Binder replacements against a Methanosarcina TPD domain

A tryptophan closes the chain of this target, a TPD domain-containing protein from Methanosarcina, and sits at a site made of both helices and loops. The sequence used may be just one domain of the protein. The binder is a helical miniprotein of 69 residues.

Target: MRKEIGKALDADYFFSPRAHEMQCKKGEMGEGIIQRWLDDRNISYCTEAEIRAHGDGKTPDFVLSDPICIEDHMVRWIESKALFGDELEHKHYAKKQFGEYANIFGEGMVVYWYGYLEDLPSEGEGYLVKDHSFFEEYKEQTDELFNYLVYW

Starting binder: MSEAEREFRAAVELVAREGGLDPERVETRFREALADLDEIEDVVFEGLPFLTPEQKRRALDALREMAAQ

Modelled complex:
């Protein structure tokens, strides 16, 4: 019952087709920056779409073929969120996604493109939290995303 | 009408206004979500991207209070 209802909600997000298109565009822009960042570094990865075609369940936006070291963490997955990471948003997605990814795939990195609260609990979570400032080389792309409407 | 019902209707109106949505459709969907607290959370955080963080908090609180009736 609950999972079927949850799937119906996910499939039926769209009381507003325009709002859906805008949110999808923001998500694509964020994922595109990460993909370019990985490609420029010749880091091998599978995207969520590629993983879903071969398996079940929720998967990170990117799963790295070999882990990379970021701030002494061996990062194996990256998740892009085109939203601001406040306490409630982070708690929700940590419960629904990031915690599970850390358990299944190992250490990861979460990117809140519009920033996040300075004191978010991240110690011991199994993933790093970053925003657009981590991607300074891609300022043109991050500026475009950052200047896109955050709220309607 | 209870305070929870009043806040619930205010949340419906807020969401309909901010999303450019039919209030009757919003109310129907919200009432379906009241059966499950995790469903409420999913609807607010994943279904209402056009709300500000404070608006999401208000909607979440309103739905949770209504579900507790």
């Amino acid at each position: 019952m609950r999972k079927e209802i949850g799937k119906a909600l996910d499939a039926d997000y769209f009381f507003s087709p325009r709002a859906h298109e805008m949110q999808c565009k923001k998500g694509e822009m964020g994922e595109g920056i990460i993909q370019r960042w990985l490609d420029d570094r010749n880091i091998s990865y599978c995207t969520e779409a590629e993983i879903r075609a071969h398996g079940d369940g929720k998967t990170p936006d990117f799963v790295l073929s070999d882990p990379i070291c970021i701030e002494d963490h061996m990062v194996r997955w990256i998740e892009s969120k085109a939203l601001f990471g406040d306490e409630l948003e982070h708690k929700h997605y940590a419960k629904k996604q990031f915690g599970e990814y850390a358990n299944i795939f190992g250490e990861g990195m979460v990117v809140y493109w519009y920033g996040y609260l300075e004191d978010l609990p991240s110690e011991g979570e199994g993933y790093l939290v970053k925003d657009h400032s981590f991607f300074e080389e891609y300022k043109e792309q991050t500026d475009e995303l950052f200047n896109y409407l955050v709220y309607w | 009408m209870s305070e929870a019902e009043r806040e619930f209707r205010a949340a419906v109106e807020l969401v309909a206004r901010e999303g450019g949505l039919d209030p009757e459709r919003v109310e129907t969907r919200f009432r379906e979500a009241l059966a499950d607290l995790d469903e409420i959370e999913d609807v607010v955080f994943e279904g209402l991207p056009f709300l500000t963080p404070e608006q999401k908090r208000r909607a979440l609180d309103a739905l949770r209070e209504m579900a507790a009736q």

All structures and outcomes here are model predictions, untested by experiment. Each mutant is made from the best design so far, the incumbent, and compared with it. Replacements are always in the binder.

1. Ala35Gly removes a helix 2 methyl group that has no lasting contact with the target. Binding is predicted to stay about the same, and the starting design remains the incumbent. The pose moves, but glycine makes no lasting contact either, which probably explains the indifference.

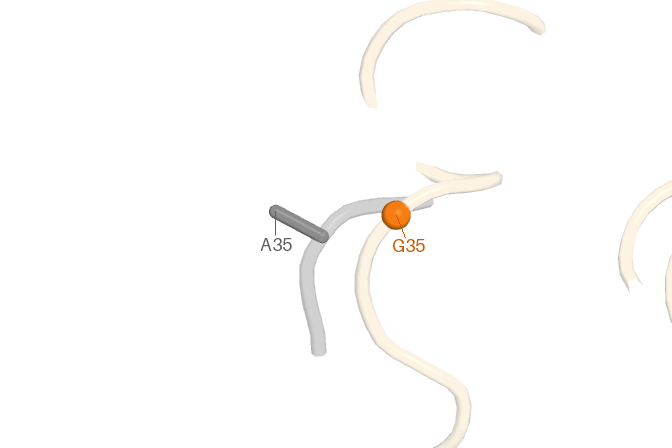
Ala35Gly has no target residue near enough to draw; close-ups show old side chains in gray, new ones in orange and target residues in blue. The close-ups each come from a single predicted structure, whose polar contacts are dashed; the text counts only contacts that most of the models share.

2. Phe50Pro replaces a loop residue that rests against the target's Ala19 and Trp152. The mutant falls far below the incumbent in predicted binding. It has no reliable pose, plausibly because proline's small ring cannot cover the same nonpolar surface.

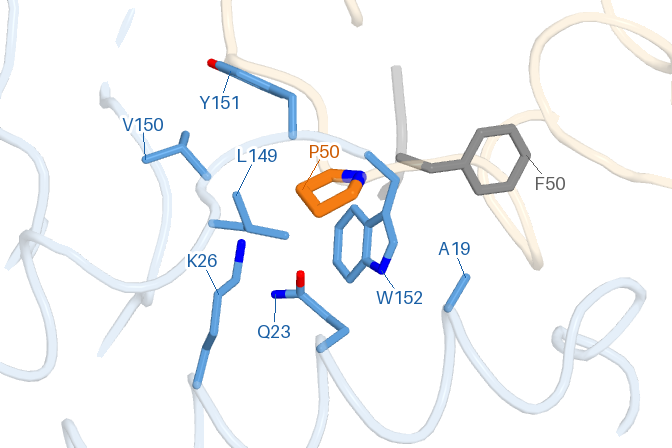
Phe50Pro, overlaid on the earlier pose, with target Ala19, Gln23 and Trp152.

3. Pro53Trp and Arg57Ile change helix 4, where the proline grazes target Asp86 and the arginine lies against Leu88. Think of the pair as a predicted downgrade. The complex becomes uncertain, and the added bulk cannot be separated from the lost arginine as a cause.

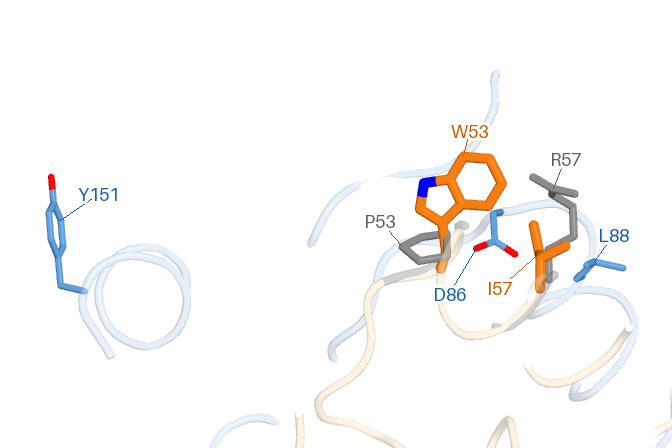
Pro53Trp and Arg57Ile with target Asp86, Leu88 and Tyr151.

4. Glu46Pro replaces a helix 3 residue that hydrogen-bonds to target His92 and leans on Tyr93. This variant is expected to bind much less strongly. No clear pose emerges; proline cannot make that side-chain bond and may also distort the helix.

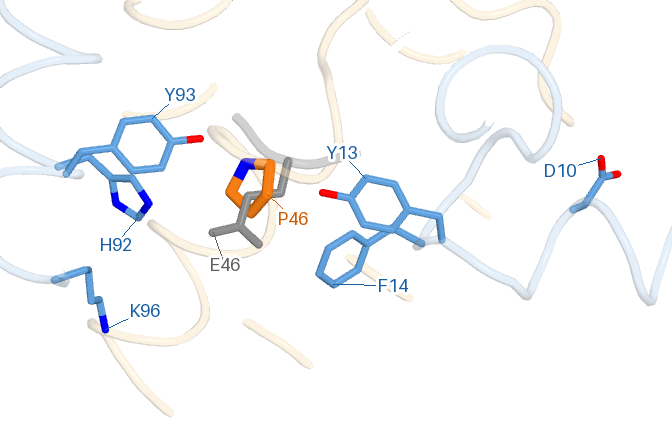
Glu46Pro with target His92, Tyr93 and Lys96.

5. Arg29Gln and Lys56Pro alter a helix 2 contact with target Phe15 and a helix 4 salt bridge to Glu89. Computed affinity turns out far lower. The binder's placement is unresolved, and either lost positive charge, or proline within a helix, could be responsible.

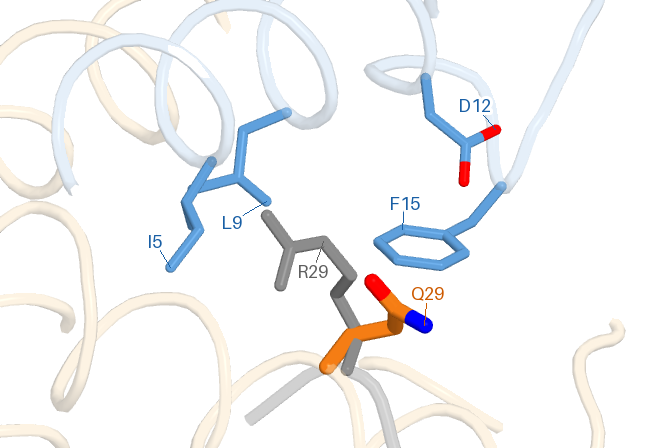
Arg29Gln, overlaid on the earlier pose, with target Asp12 and Phe15.

6. Phe45Pro removes a helix 3 ring lying against target Leu88, Glu89 and His92, at a position whose backbone hydrogen-bonds to Tyr93. The replacement is predicted to weaken binding severely. It yields no dependable pose, probably reflecting the lost aromatic surface, perhaps compounded by helix strain.

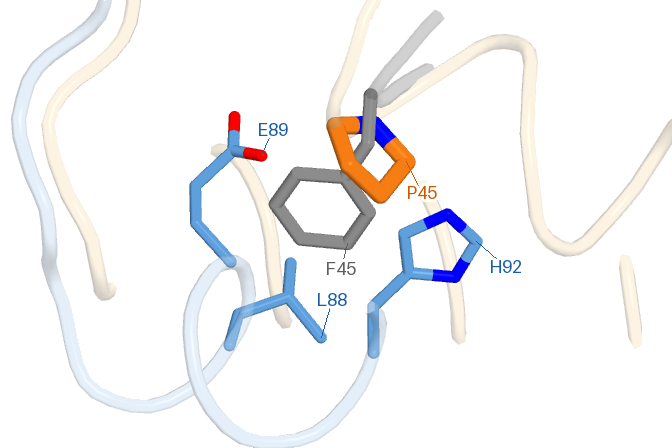
Phe45Pro with target Leu88, Glu89 and His92.

7. Arg29Tyr and Glu39Thr replace the arginine beside target Phe15 and a helix 3 glutamate with no persistent partner. In the model, the pair underperforms the incumbent. Its docking is uncertain. Tyrosine may be a poor substitute for a flexible cation, but threonine also forms helices less readily than glutamate.

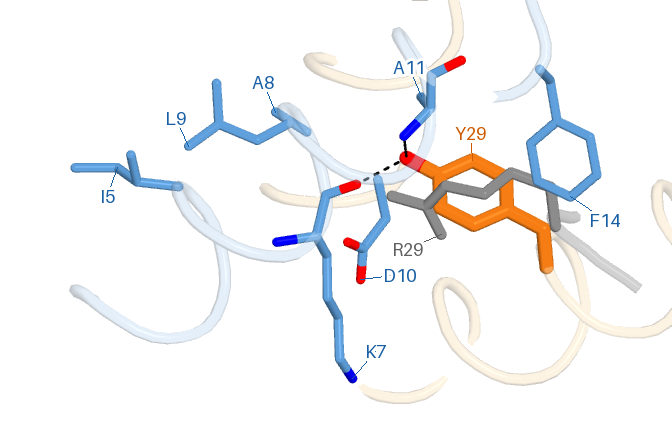
Arg29Tyr with target Ile5, Leu9 and Phe14.

8. Glu41Ser shortens a helix 3 residue that presses against and hydrogen-bonds to target His92, and forms a salt bridge with Lys95. This counts as a predicted upgrade and becomes the incumbent. Serine keeps only the hydrogen bond. The pose shifts, parting binder Leu21 from target Ser16 and breaking the backbone bond from binder Phe45 to target Tyr93. These losses do not explain the gain, though a small side chain may fit more easily beside the histidine.

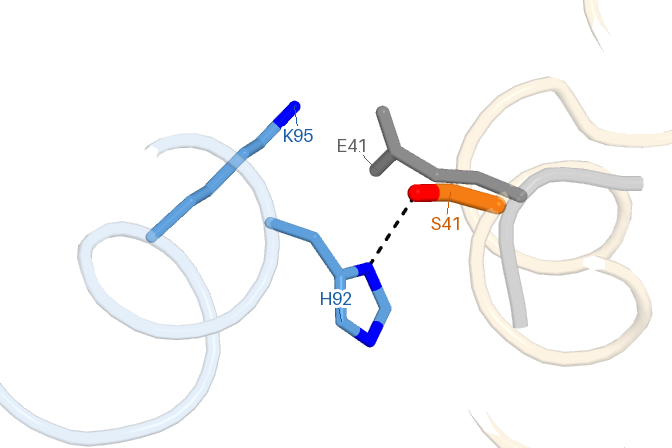
Glu41Ser with target His92 and Lys95.

9. Arg25Glu reverses the charge of a helix 2 residue that has no regular target contact. The variant is expected to bind far less strongly, and the model cannot place it with confidence. Contacts offer no explanation; longer-range electrostatics or the binder's own fold may be involved.

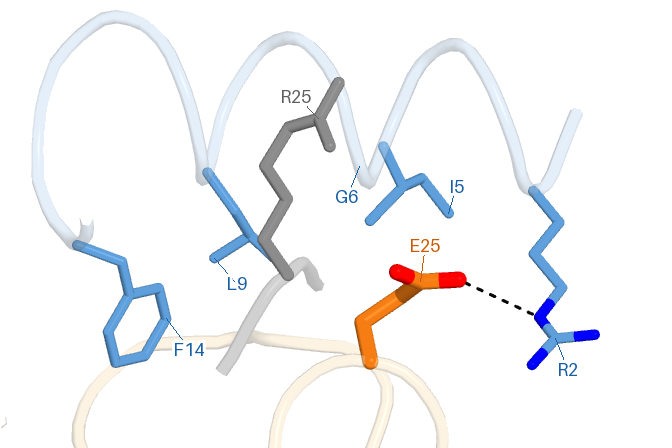
Arg25Glu with target Arg2, Ile5 and Phe14.

10. Leu21Ala trims a loop residue resting on target Phe15. Predicted affinity comes out much higher, making this mutant the incumbent. Alanine still touches Phe15, and binder Val26 now joins it. Binder Phe50 gains contact with target Ala19, and the backbone bond from binder Phe45 to target Tyr93 returns. The smaller side chain probably lets the whole face settle more snugly.

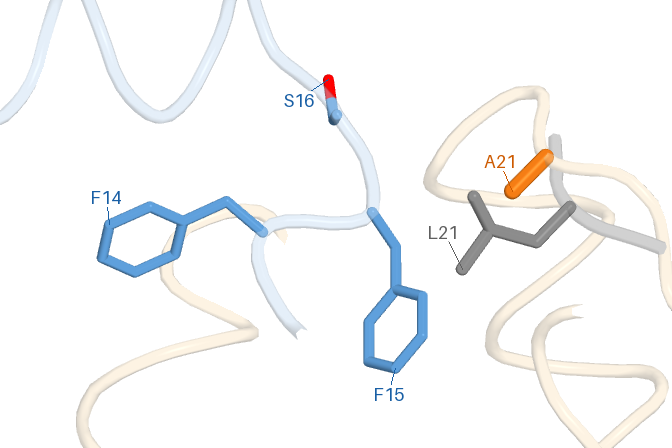
Leu21Ala with target Phe14, Phe15 and Ser16.

11. Val26Glu and Glu39Gln change the helix 2 valine now touching target Phe15 and a glutamate without a steady partner. Together they are predicted to weaken binding greatly. No trustworthy pose remains. A carboxylate against an aromatic ring is the likelier culprit, although neither replacement is tried alone.

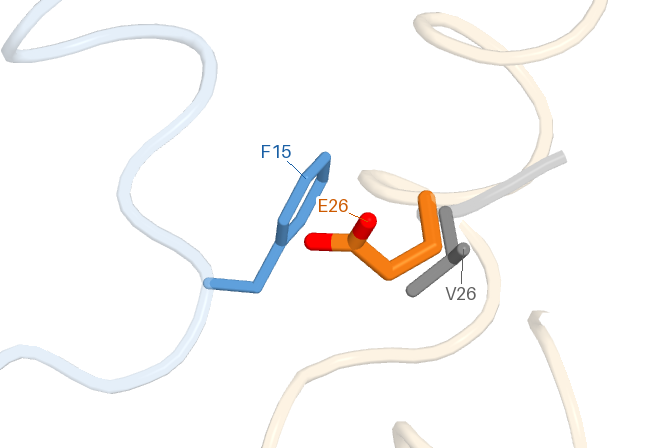
Val26Glu, overlaid on the earlier pose, with target Phe15.

12. Gly19Gln and Glu46Ile replace a helix 1 glycine that brushes target Phe15 and Ser16, and the glutamate that hydrogen-bonds to His92 and lies against both it and Tyr93. The pair stands far behind the incumbent in computed binding. With no settled pose, crowding at position 19 and the missing polar group at 46 both remain possible causes.

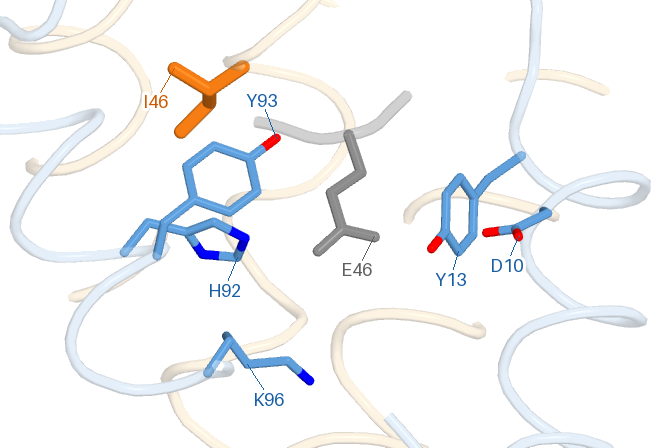
Glu46Ile, overlaid on the earlier pose, with target His92, Tyr93 and Lys96.

13. Phe45Val puts a small branched side chain where the ring meets target Leu88, Glu89 and His92 and the backbone bonds to Tyr93. Consider it a major predicted downgrade. Valine reaches only Leu88 and His92. As the pose shifts, binder Val43 leaves target Phe15 and binder Arg57 leaves target Leu88. Hydrophobicity alone seems insufficient here without the ring's breadth.

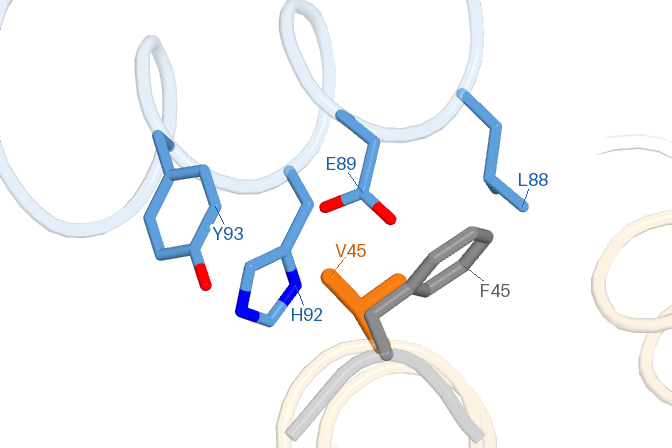
Phe45Val with target Leu88, Glu89, His92 and Tyr93.

14. Ala21Pro and Ser41Glu change the alanine on target Phe15 and the serine, which now only skims His92. The variant is expected to bind much less strongly. It finds no convincing pose. Returning to glutamate probably forfeits the earlier gain, but proline may also bend the loop unfavorably.

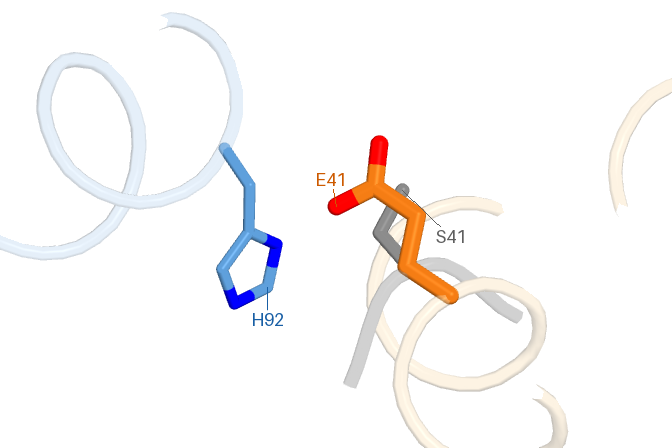
Ser41Glu, overlaid on the earlier pose, with target His92.

15. Arg29Ala truncates an arginine that by now forms a salt bridge with target Asp12 as well as lying against Phe15. Modelled affinity ends up far lower. The pose is indeterminate. This single replacement suggests that the arginine's charge and reach matter, consistent with the earlier glutamine and tyrosine mutants.

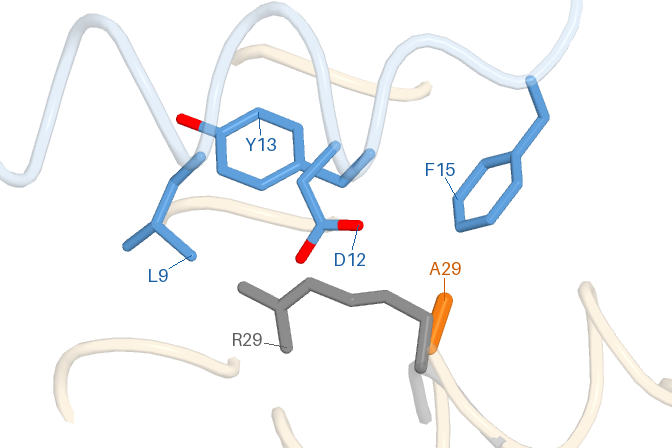
Arg29Ala, overlaid on the earlier pose, with target Asp12 and Phe15.

16. Phe50Ile replaces the loop ring that now spans target Phe15, Ser16, Ala19 and Trp152. It is predicted to weaken binding sharply, leaving no well-defined complex. Like proline, isoleucine is nonpolar but lacks a broad flat face, which this patch appears to need.

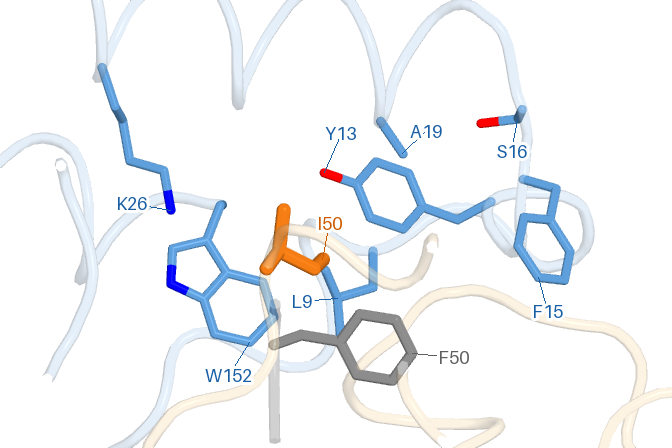
Phe50Ile with target Phe15, Ser16, Ala19 and Trp152.

17. Arg29Gln and Phe45Ala remove the arginine on target Asp12 and Phe15, and the ring on Leu88, Glu89 and His92. The mutant trails the incumbent by a wide predicted margin. It has no credible pose. Both positions are sensitive to single replacements, so both losses may contribute.

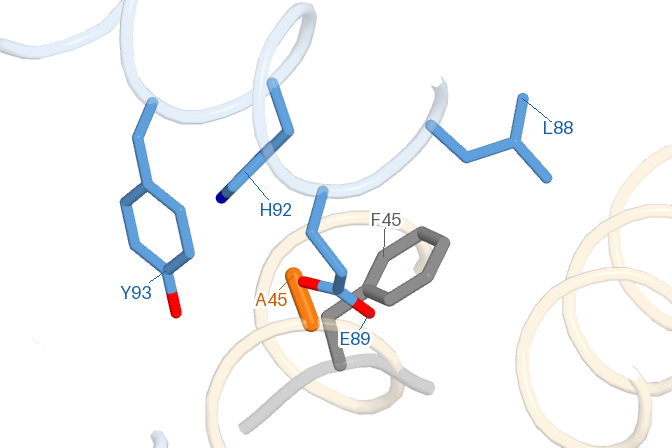
Phe45Ala with target Leu88, Glu89, His92 and Tyr93.

18. Val43Leu and Leu60Tyr enlarge a helix 3 residue touching target Phe15 and a helix 4 residue that only just reaches Leu88. The pair amounts to a predicted upgrade and becomes the incumbent. Tyr60 lies firmly against target Leu88, while Leu43 merely grazes Phe15. Better coverage by the aromatic ring is a plausible reason, but the two replacements cannot be credited separately.

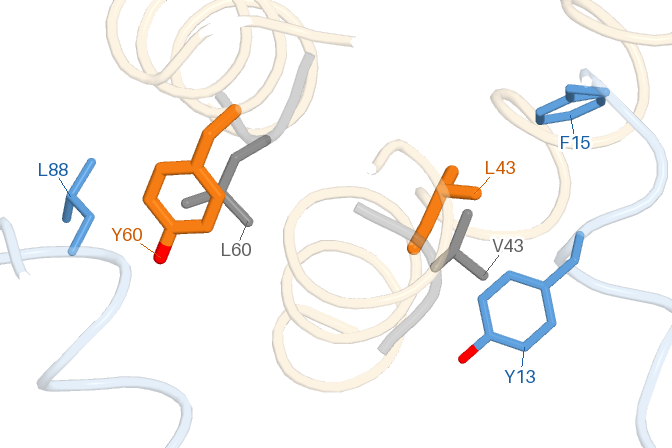
Val43Leu and Leu60Tyr with target Tyr13, Phe15 and Leu88.

The best design overall carries Leu21Ala, Glu41Ser, Val43Leu and Leu60Tyr. It has a confidently modelled interface and is predicted to bind far better than the starting design.

Final binder: MSEAEREFRAAVELVAREGGADPERVETRFREALADLDEISDLVFEGLPFLTPEQKRRAYDALREMAAQ

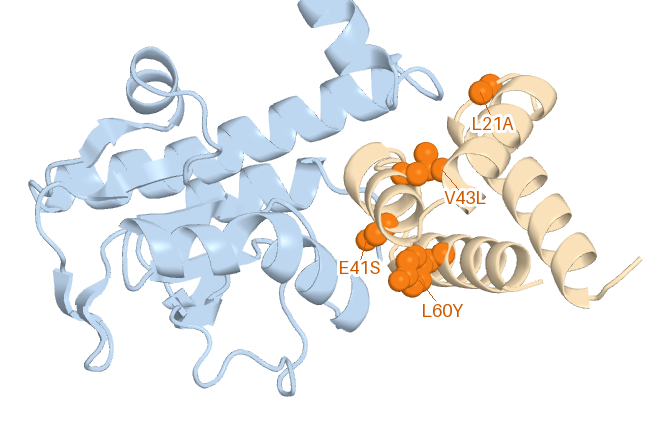
The final complex, with the target in pale blue, the binder in pale orange and side chains that differ from the start as orange spheres.

The predictions favor two aromatic anchors on the binder: Phe45 against target Leu88, Glu89 and His92, and Phe50 against target Phe15, Ser16 and Ala19. Around target Phe15 they favor a small residue at binder position 21, nonpolar Val26, and Arg29, which also pairs with target Asp12. Target His92 appears best served by a short polar side chain at binder position 41 and a hydrogen-bonding glutamate at 46. Tyrosine at binder position 60 adds cover for target Leu88, though it is tried only alongside Leu43.

The modelled interface also matches charges, pairing binder Asp38, Asp42, Lys56 and Arg57 with target Lys95, Lys96, Glu89 and Asp86, respectively; none of these bridges is probed on its own. The predictions argue against shrinking either aromatic anchor, removing Arg29, introducing proline along the contacting helices, or reversing the charge of Arg25, even though it makes no lasting contact with the target.